Interviewer: The target is a glutathione transferase from a protostome, possibly a single domain: MEYKFYYFPGRGLGEIARQIFALAGVHYEDIRVTQDKWPEIKPLMPFEQMPVLEVDGQQIPQSLAIARYLARKYGILI

The starting antibody Fv is: VH: QVQLQQSGTELKKPGASVKISCKATGYDITDYTFEWIKQRPGHGLEWIGEIDLSKGTINYNENFKGKATFTANTSSNTVYMQLSSLTSEDSAVYYCARSLLGLPPQYWGQGTLVTVSA VL: DIVMTQSQKFMSTSVGDRVSVTCKASQNVGYYLAWYQEKPGQSPKTLIYSATNRASGVPDRFTGSASGTDFTLTITNVQSEDLAEYFCQQRRSTPYTFGGGTKLEIK

Here is the predicted structure of the unmutated complex.
């Protein structure tokens, strides 16, 4: 599994997913999108929103859906 | 508004070299990746490689190592591709494209026609 | 290198029809696949990214699908402005290889 996680540099809604990755000991690429770069990325994100998790290139939007996906996959209660 | 303006048509003899420019307007190039693509009639599109100005890295398609060289001049907001030791197989339209964070490019130059003939 | 094969080089259709452009990868690329449209006299434009997601502003009559290493771009209710060449590209690993292209002609 290749994971890429897209969010702004701050903690915010992205922190839950980052914590699940850390607890599971799973490697992911942490892609921090700065505000000045967001307009170019936005058209290539589902619902034009972040956070987005890519799993082998397939994009999963919405922070709660991402957390549920990772928690189910790695057996973590949330 | 982001635009990529490429240099004009080049007519070259075998063995010469050519340097194609790709000038960005609307944004500073320093945090973006620029990809170069070759288009020959009947051969479709071929990815030449990329220069990632944020990481300072360059990746060439193995088929173009020694043929293509990427450079950039941030003060002129321009990226370049040089093609050396030209042959008829190098006759093509060449595109530059700007991408970000591994996603497909949203901005393409207009293309530069290079013709190599004796 | 990952070889991307578009077995149909040329397709002819009529306004209002449904067409499917196919693309096969020589190995697993996951969902790291893009579709591009190149209209006559224009540079390529991204239609589909991540195999199945439309880029912003792309009409919903363009649909991407994936099954293993087989990828399909489907155009429903074809319009005259869809006259173009269509390319797939894998973006899983460098070199980011393209398919050979499929030219769609509208009768």
């Amino acid at each position: 599994m290749e994971y890429k996680f897209y969010y702004f540099p701050g903690r915010g809604l992205g922190e839950i997913a980052r914590q699940i990755f850390a607890l599971a000991g799973v490697h992911y690429e942490d892609i921090r999108v700065t505000q000045d770069k967001w307009p170019e990325i936005k058209p290539l994100m589902p619902f034009e929103q972040m956070p987005v998790l890519e799993v082998d290139g397939q994009q999963i939007p919405q922070s709660l859906a991402i957390a549920r996906y990772l928690a189910r996959k790695y057996g973590i209660l949330i | 508004q982001v635009q990529l303006q490429q240099s004009g048509t080049e007519l070259k003899k075998p063995g010469a070299s050519v340097k194609i420019s790709c000038k960005a307007t609307g944004y500073d190039i320093t945090d973006y990746t620029f990809e170069w693509i070759k288009q020959r009639p009947g051969h479709g599109l071929e990815w030449i490689g990329e220069i990632d100005l944020s990481k300072g890295t360059i990746n060439y398609n193995e088929n173009f190592k020694g043929k293509a060289t990427f450079t950039a001049n941030t003060s002129s907001n321009t990226v370049y591709m040089q093609l050396s030791s030209l042959t008829s197989e190098d006759s093509a339209v060449y595109y530059c494209a700007r991408s970000l964070l591994g996603l497909p490019p949203q901005y393409w130059g207009q293309g530069t026609l290079v013709t190599v003939s004796a | 290198d990952i070889v991307m094969t578009q077995s149909q080089k040329f397709m002819s259709t009529s306004v209002g029809d449904r067409v499917s452009v196919t693309c096969k990868a020589s190995q697993n690329v996951g969902y790291y696949l893009a579709w591009y449209q190149e209209k006559p006299g224009q540079s390529p434009k991204t239609l589909i990214y991540s195999a199945t997601n439309r880029a912003s502003g792309v009409p919903d009559r363009f649909t991407g699908s994936a099954s293993g290493t087989d990828f399909t771009l489907t155009i429903t209710n074809v319009q005259s402005e869809d006259l173009a060449e269509y390319f797939c590209q894998q973006r899983r690993s460098t070199p980011y290889t393209f398919g050979g292209g499929t030219k769609l002609e509208i009768k």

Where is the site?

Designer: It spans a helical stretch including K37, E40, I41 and L44, neighbouring strands carrying Y6, I31 and Q59, and loop residues such as E2, D56 and G57. Antibody residues carry VH or VL, numbered sequentially along each chain; unlabelled residues are the target's. All structures and binding effects here are computed, not measured.

Interviewer: VL Y31 and VL Y32 sit against D56 and G57, VL Y49 hydrogen-bonds to the L44 and M45 backbone, and VL R92 pairs with D56. Would I regret ordering VL Y31L/Y32I/Y49H/R92L?

Designer: Probably; predicted binding gets far worse, with no reliable placement. Losing several polar interactions together may be responsible, but no substitution can be singled out.

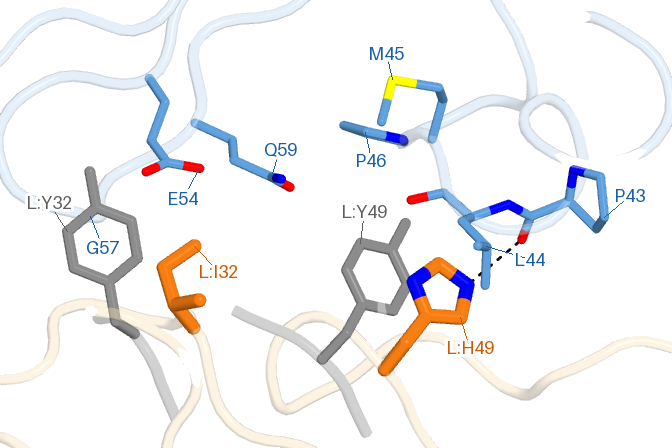
VL Y32I/Y49H near L44, M45 and G57, with old side chains gray, new ones orange and target residues blue. The close-ups each come from a single predicted structure, whose polar contacts are dashed; some don't hold up in repeat predictions, and the text doesn't count them.

Interviewer: VL G30 grazes D56, and VL S50 hydrogen-bonds to the G57 backbone. Does VL G30D/S50T strengthen binding?

Designer: No, predicted binding is much weaker, and the pose becomes uncertain. Aspartate might repel D56, or threonine's methyl might crowd G57.

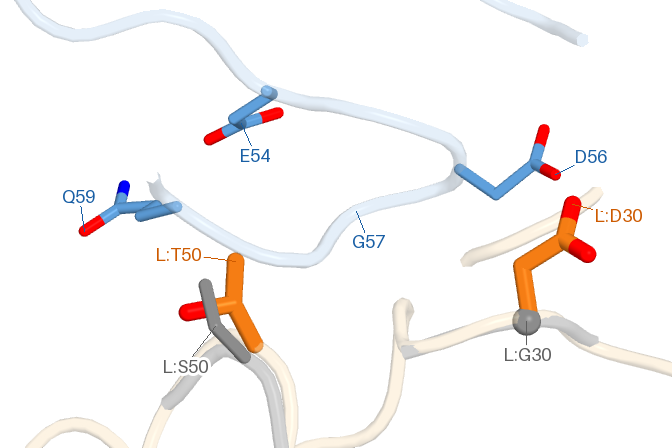
VL G30D/S50T laid onto the incumbent's pose, near D56 and G57.

Interviewer: VH R98 salt-bridges to E40, and VH L103 contacts Y6, I41, L44 and M45. Claim: VH R98G/L103P beats the incumbent. Agree?

Designer: Disagree; it is expected to bind far worse, without a trustworthy pose. Glycine removes the charge and proline could distort CDR-H3.

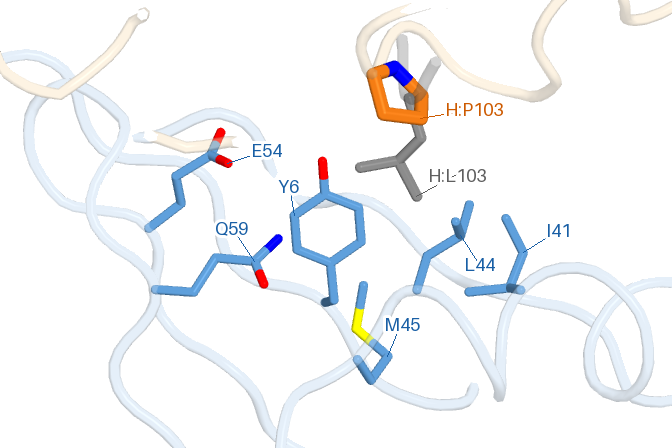
VH L103P near Y6, I41, L44 and M45.

Interviewer: VL G30 skims D56, while VL Y32 hydrogen-bonds to E2 and the G57 backbone. Would I regret VL G30K/Y32R?

Designer: Not really; predicted binding is about unchanged. The lysine touches D56, and the arginine salt-bridges to E2 and E54. Its proximity to positive K4 and the lost tyrosine contacts may offset that.

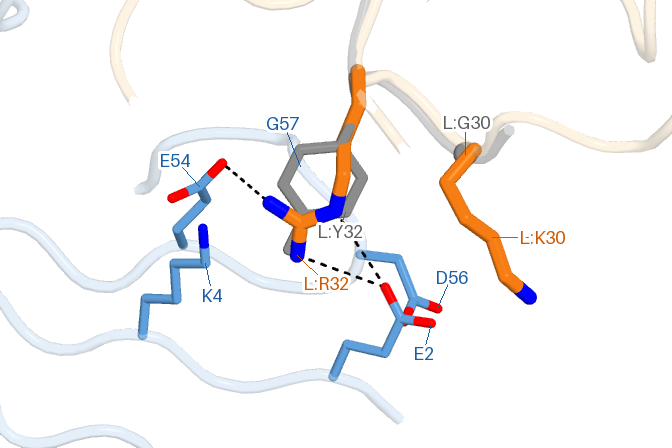
VL G30K/Y32R near E2, K4, E54 and D56.

Interviewer: VL N53 hydrogen-bonds to Q59. Does VL N53D strengthen binding?

Designer: No, modelled binding gets weaker, and the placement is unclear. Aspartate loses the amide's hydrogen-bond donor and adds negative charge near an already acidic surface, either of which could hurt.

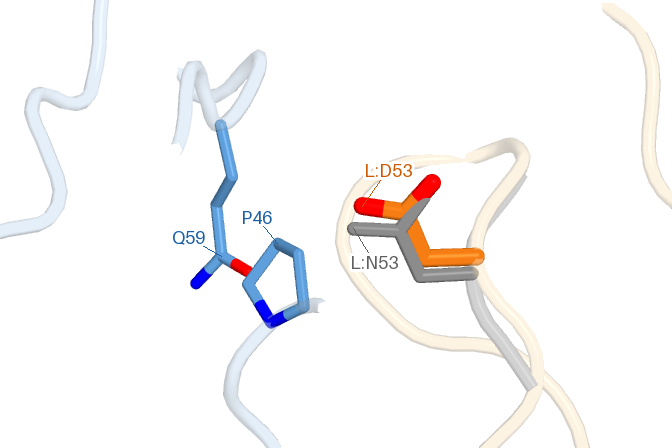
VL N53D near P46 and Q59.

Interviewer: VL Y32 touches E2, K4, D56 and G57; framework residue VL Y49 reaches L44, M45 and Q59. Claim: VL Y32N/Y49H binds better.

Designer: Agree, by prediction, so it becomes the incumbent. The asparagine hydrogen-bonds to the D56 backbone, the histidine keeps the bond to L44's, and VL R92 pairs with E2. Smaller polar residues may fit more comfortably, although VH L103 now retains only L44. VL Y49H evidently did not doom the first design by itself.

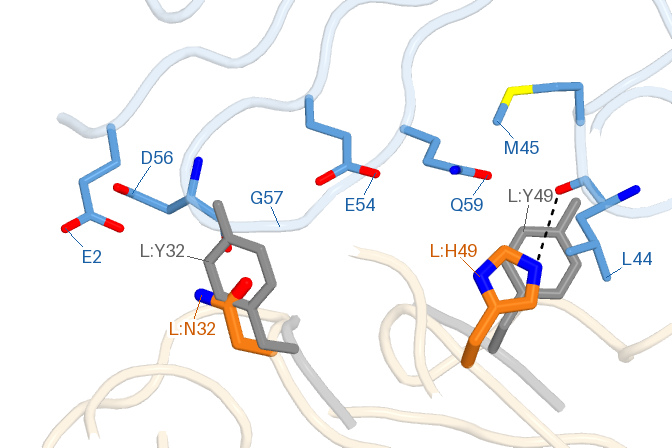
VL Y32N/Y49H near L44, D56 and G57.

Interviewer: With VH L103 touching just L44, would I regret VH L103F?

Designer: No, it improves predicted binding and is carried forward. Phenylalanine reaches Y6, I41, L44 and M45. Its broad, nonpolar ring probably fills a hydrophobic patch that leucine had stopped covering.

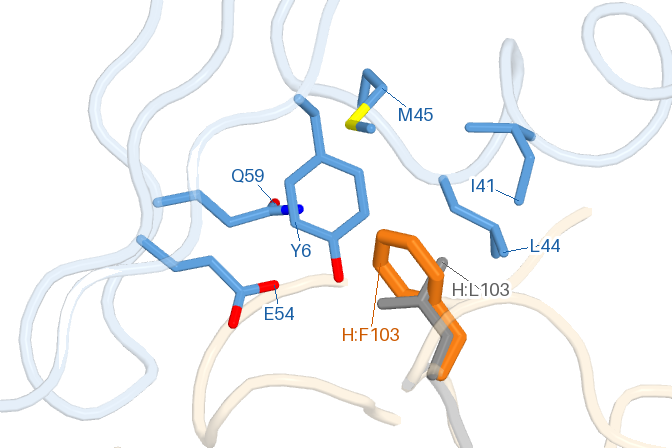
VH L103F near Y6, I41, L44 and M45.

Interviewer: VL G30 still grazes D56, and VL N53 bonds to Q59. Does VL G30H/N53R strengthen binding?

Designer: Yes, in the prediction, and both stay. Histidine rests against D56, while arginine keeps the Q59 bond and extends to P46. VL R92 regains its D56 salt bridge, though VL N32 loses its backbone bond. Longer reach plausibly helps, but the credit cannot be divided.

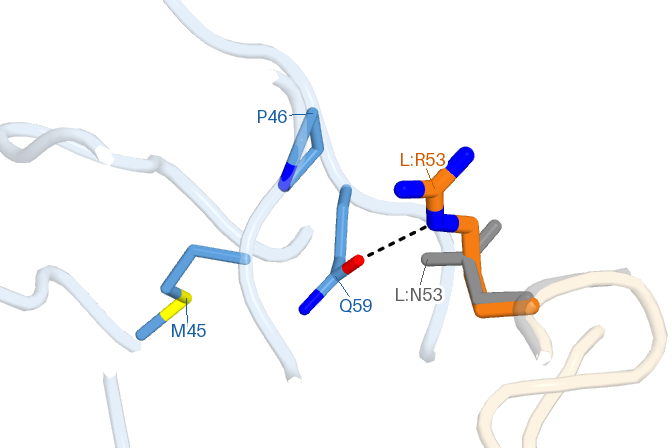
VL N53R near M45, P46 and Q59.

Interviewer: VL N32 now only brushes E54, D56 and G57. Claim: VL N32L beats the incumbent.

Designer: Disagree; computed binding is worse. Leucine does lie against D56 and G57, but a greasy side chain probably suits these acidic surroundings poorly.

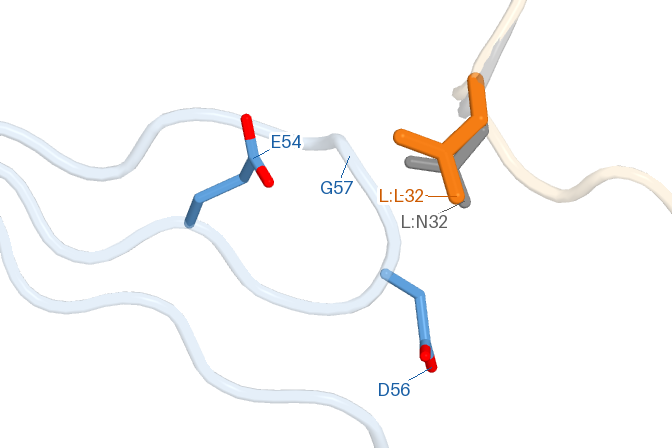
VL N32L near E54, D56 and G57.

Interviewer: VL T94 has no consistent target contact. Would I regret VL T94N?

Designer: Not really; expected binding is about the same. Asparagine makes no lasting contact either, which likely explains it. The incumbent stays.

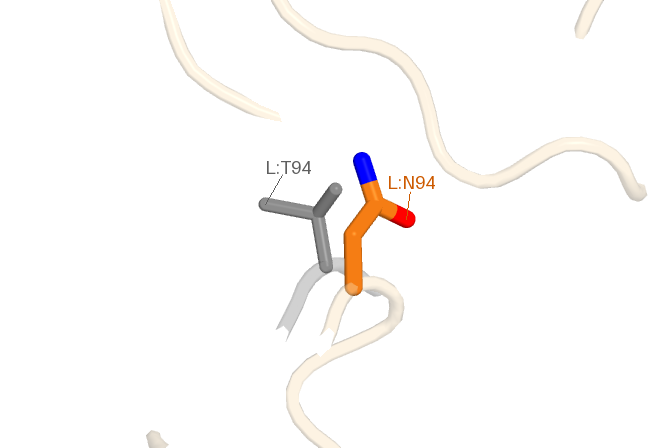
VL T94N, with no target residue close enough to draw.

Interviewer: VH L101 contacts I31, V33 and I41, with a backbone hydrogen bond to Y6. VL S56 touches P43, while VH G56 and VL T94 make no steady contact. Does VH G56D/L101Y with VL S56W/T94N strengthen binding?

Designer: Yes, predicted binding strengthens, giving a new incumbent. Tyrosine keeps leucine's contacts and adds K37. Tryptophan covers P43 and L44 and hydrogen-bonds to the E40 backbone. The other substitutions stay off the target, so the aromatics are the likelier contributors, though neither is tested alone.

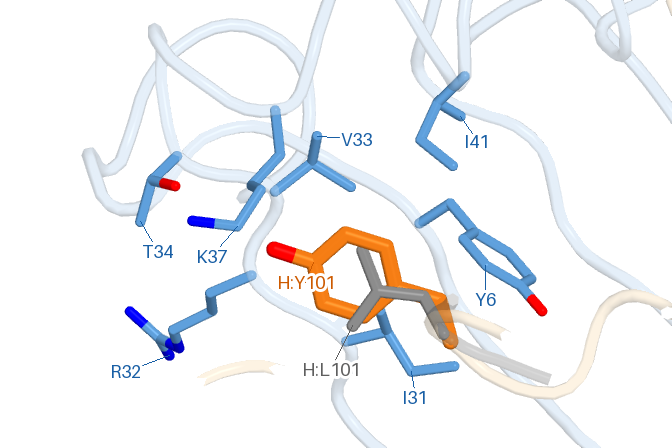
VH L101Y near Y6, I31, V33, K37 and I41.

Interviewer: VL N32 lightly touches the D56 region, and VL R53 engages P46 and Q59. Claim: VL N32G/R53N binds better.

Designer: Disagree; it is modelled as worse. Asparagine keeps Q59 but gives up P46, and glycine hardly reaches D56. Lost packing or a floppier CDR-L1 could explain it.

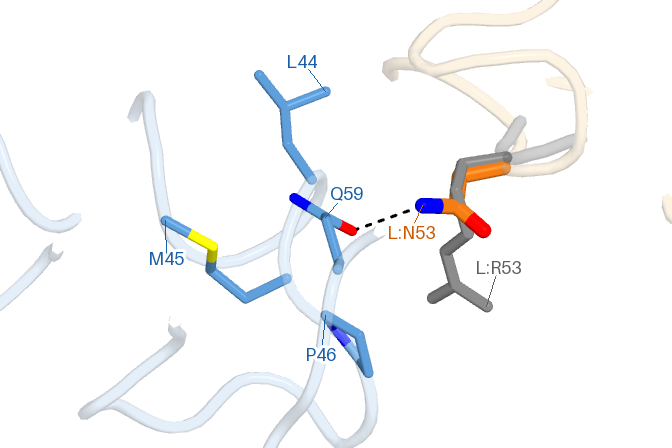
VL R53N near P46 and Q59.

Interviewer: Besides those two residues, VL W56 covers P43 and L44, and VL R92 pairs with E2 and D56. Would I regret VL N32P/R53Y/W56L/R92K?

Designer: Probably; predicted binding falls sharply, and no dependable pose emerges. All three VL loops change, so proline strain and lost contacts are both possible causes.

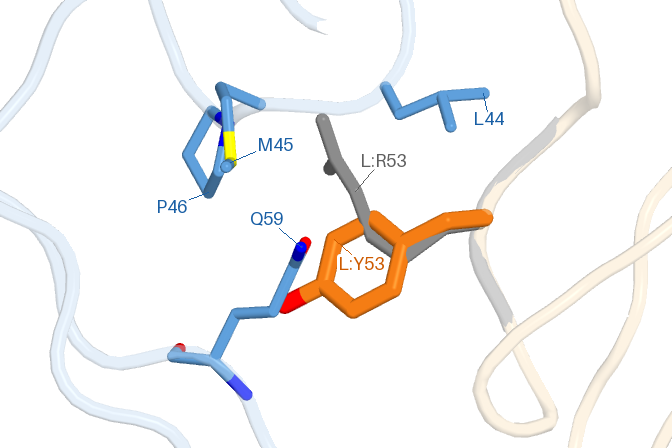
VL R53Y laid onto the incumbent's pose, near P46 and Q59.

Interviewer: VH Y101 touches I31, V33, K37 and I41, and VH F103 spans Y6, I41, L44 and M45. Does VH Y101F/F103I strengthen binding?

Designer: No, it is predicted to be far weaker. The new phenylalanine preserves tyrosine's contacts, but isoleucine reaches only L44. Uncovering the hydrophobic patch is the likelier cause, though the missing hydroxyl might matter too.

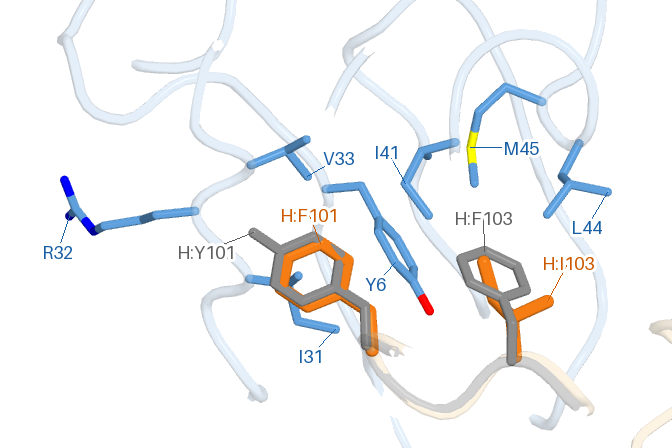
VH Y101F/F103I near Y6, I31, I41 and L44.

Interviewer: VH Y101 reaches K37, VH Q106 touches E40, VL R53 meets P46 and Q59, and VL R92 pairs with E2 and D56. Claim: VH Y101L/Q106H with VL R53N/R92Y beats the incumbent.

Designer: Disagree; expected binding is worse. Histidine gains a hydrogen bond to E40, but leucine drops K37, asparagine drops P46, and tyrosine cannot replace arginine's salt bridges. Those losses presumably outweigh the gain.

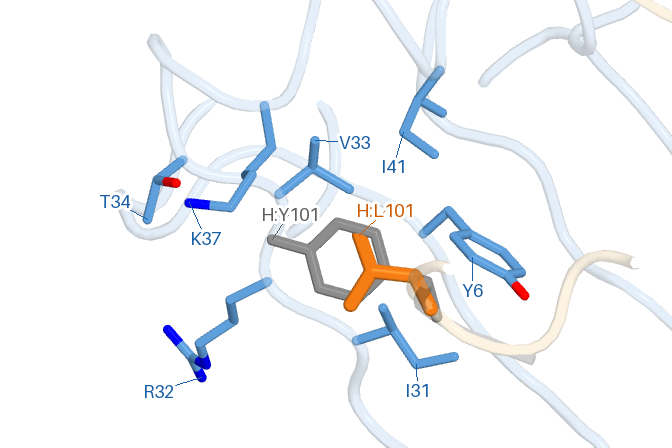
VH Y101L near I31, V33, K37 and I41.

Interviewer: VH L100 lies against K37 and I41. Would I regret VH L100Y?

Designer: Probably; predicted binding gets much worse. Tyrosine keeps those contacts and adds E40, but VH Y32 and VH Y101 both lose K37. The ring may displace its neighbours, though the contacts hardly explain so large a drop.

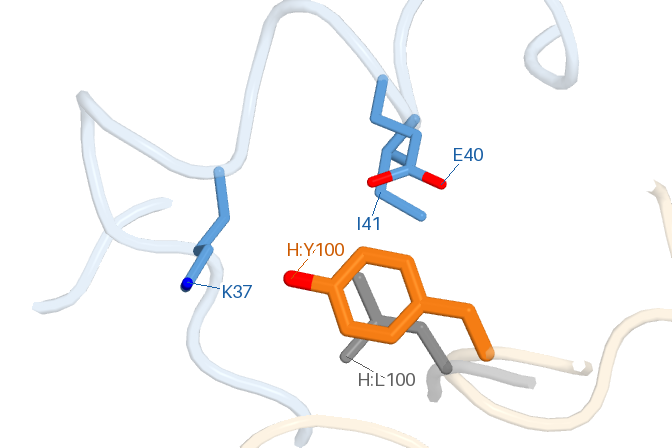
VH L100Y near K37, E40 and I41.

Interviewer: VH Y101 and VH F103 cover the nonpolar surface from I31 and V33 to L44 and M45. Does VH Y101N/F103H strengthen binding?

Designer: No, computed binding is far weaker. Asparagine loses V33 and K37, and histidine loses I41 and M45. VL H49 and VL S50 also lose their hydrogen bonds to the target backbone. Smaller, more polar residues probably seat CDR-H3 poorly and unsettle VL with it.

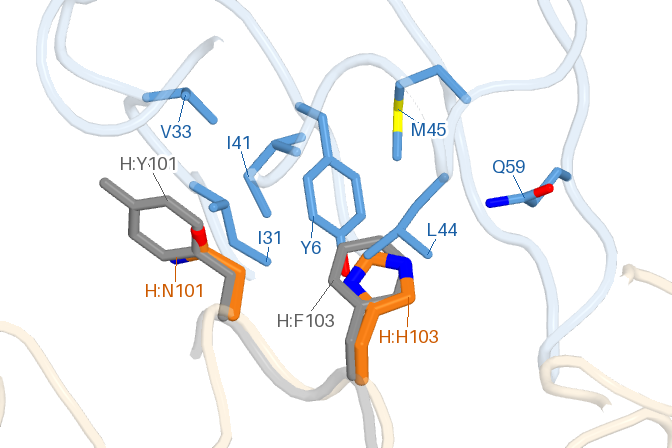
VH Y101N/F103H near Y6, V33, I41 and M45.

Interviewer: Which design is best overall?

Designer: The one carrying VH G56D/L101Y/L103F and VL G30H/Y32N/Y49H/N53R/S56W/T94N. It is predicted to bind far better than the start, with a confidently modelled interface: VH: QVQLQQSGTELKKPGASVKISCKATGYDITDYTFEWIKQRPGHGLEWIGEIDLSKDTINYNENFKGKATFTANTSSNTVYMQLSSLTSEDSAVYYCARSLYGFPPQYWGQGTLVTVSA VL: DIVMTQSQKFMSTSVGDRVSVTCKASQNVHYNLAWYQEKPGQSPKTLIHSATRRAWGVPDRFTGSASGTDFTLTITNVQSEDLAEYFCQQRRSNPYTFGGGTKLEIK

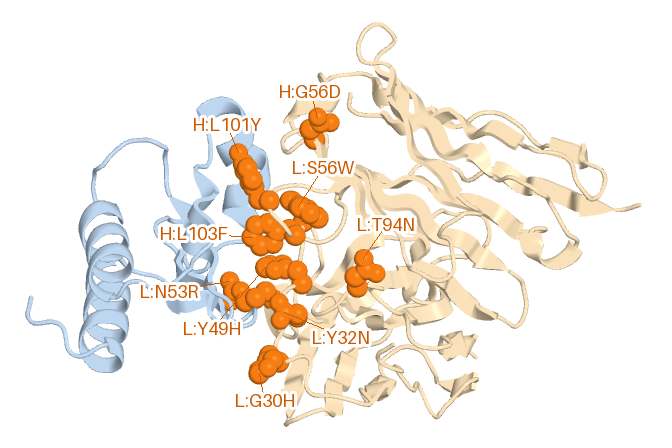
The whole final complex, with the target pale blue, the binder pale orange and side chains differing from the start as orange spheres.

Interviewer: What does this target want from a binder?

Designer: The predictions favor a hydrophobic CDR-H3 with polar contacts around it. The clearest preference is phenylalanine at VH 103, covering Y6, I41, L44 and M45. They also favor leucine at VH 100 and, from combined substitutions, tyrosine at VH 101 over I31 and V33, and tryptophan at VL 56 over P43 and L44.

Around that core, the best model pairs VH D31 with K37, VH K55 with E29, VH R98 with E40, and VL R92 with E2 and D56. VL R53 reaches P46 and Q59, while VL Y31, VL H49 and VL S50 hydrogen-bond to the target backbone. A small amide suits VL 32.

They disfavor aspartate at VL 53, leucine at VL 32, tyrosine at VH 100 and, less certainly, smaller or more polar residues at VH 103. Extra contacts alone do not guarantee better predicted binding.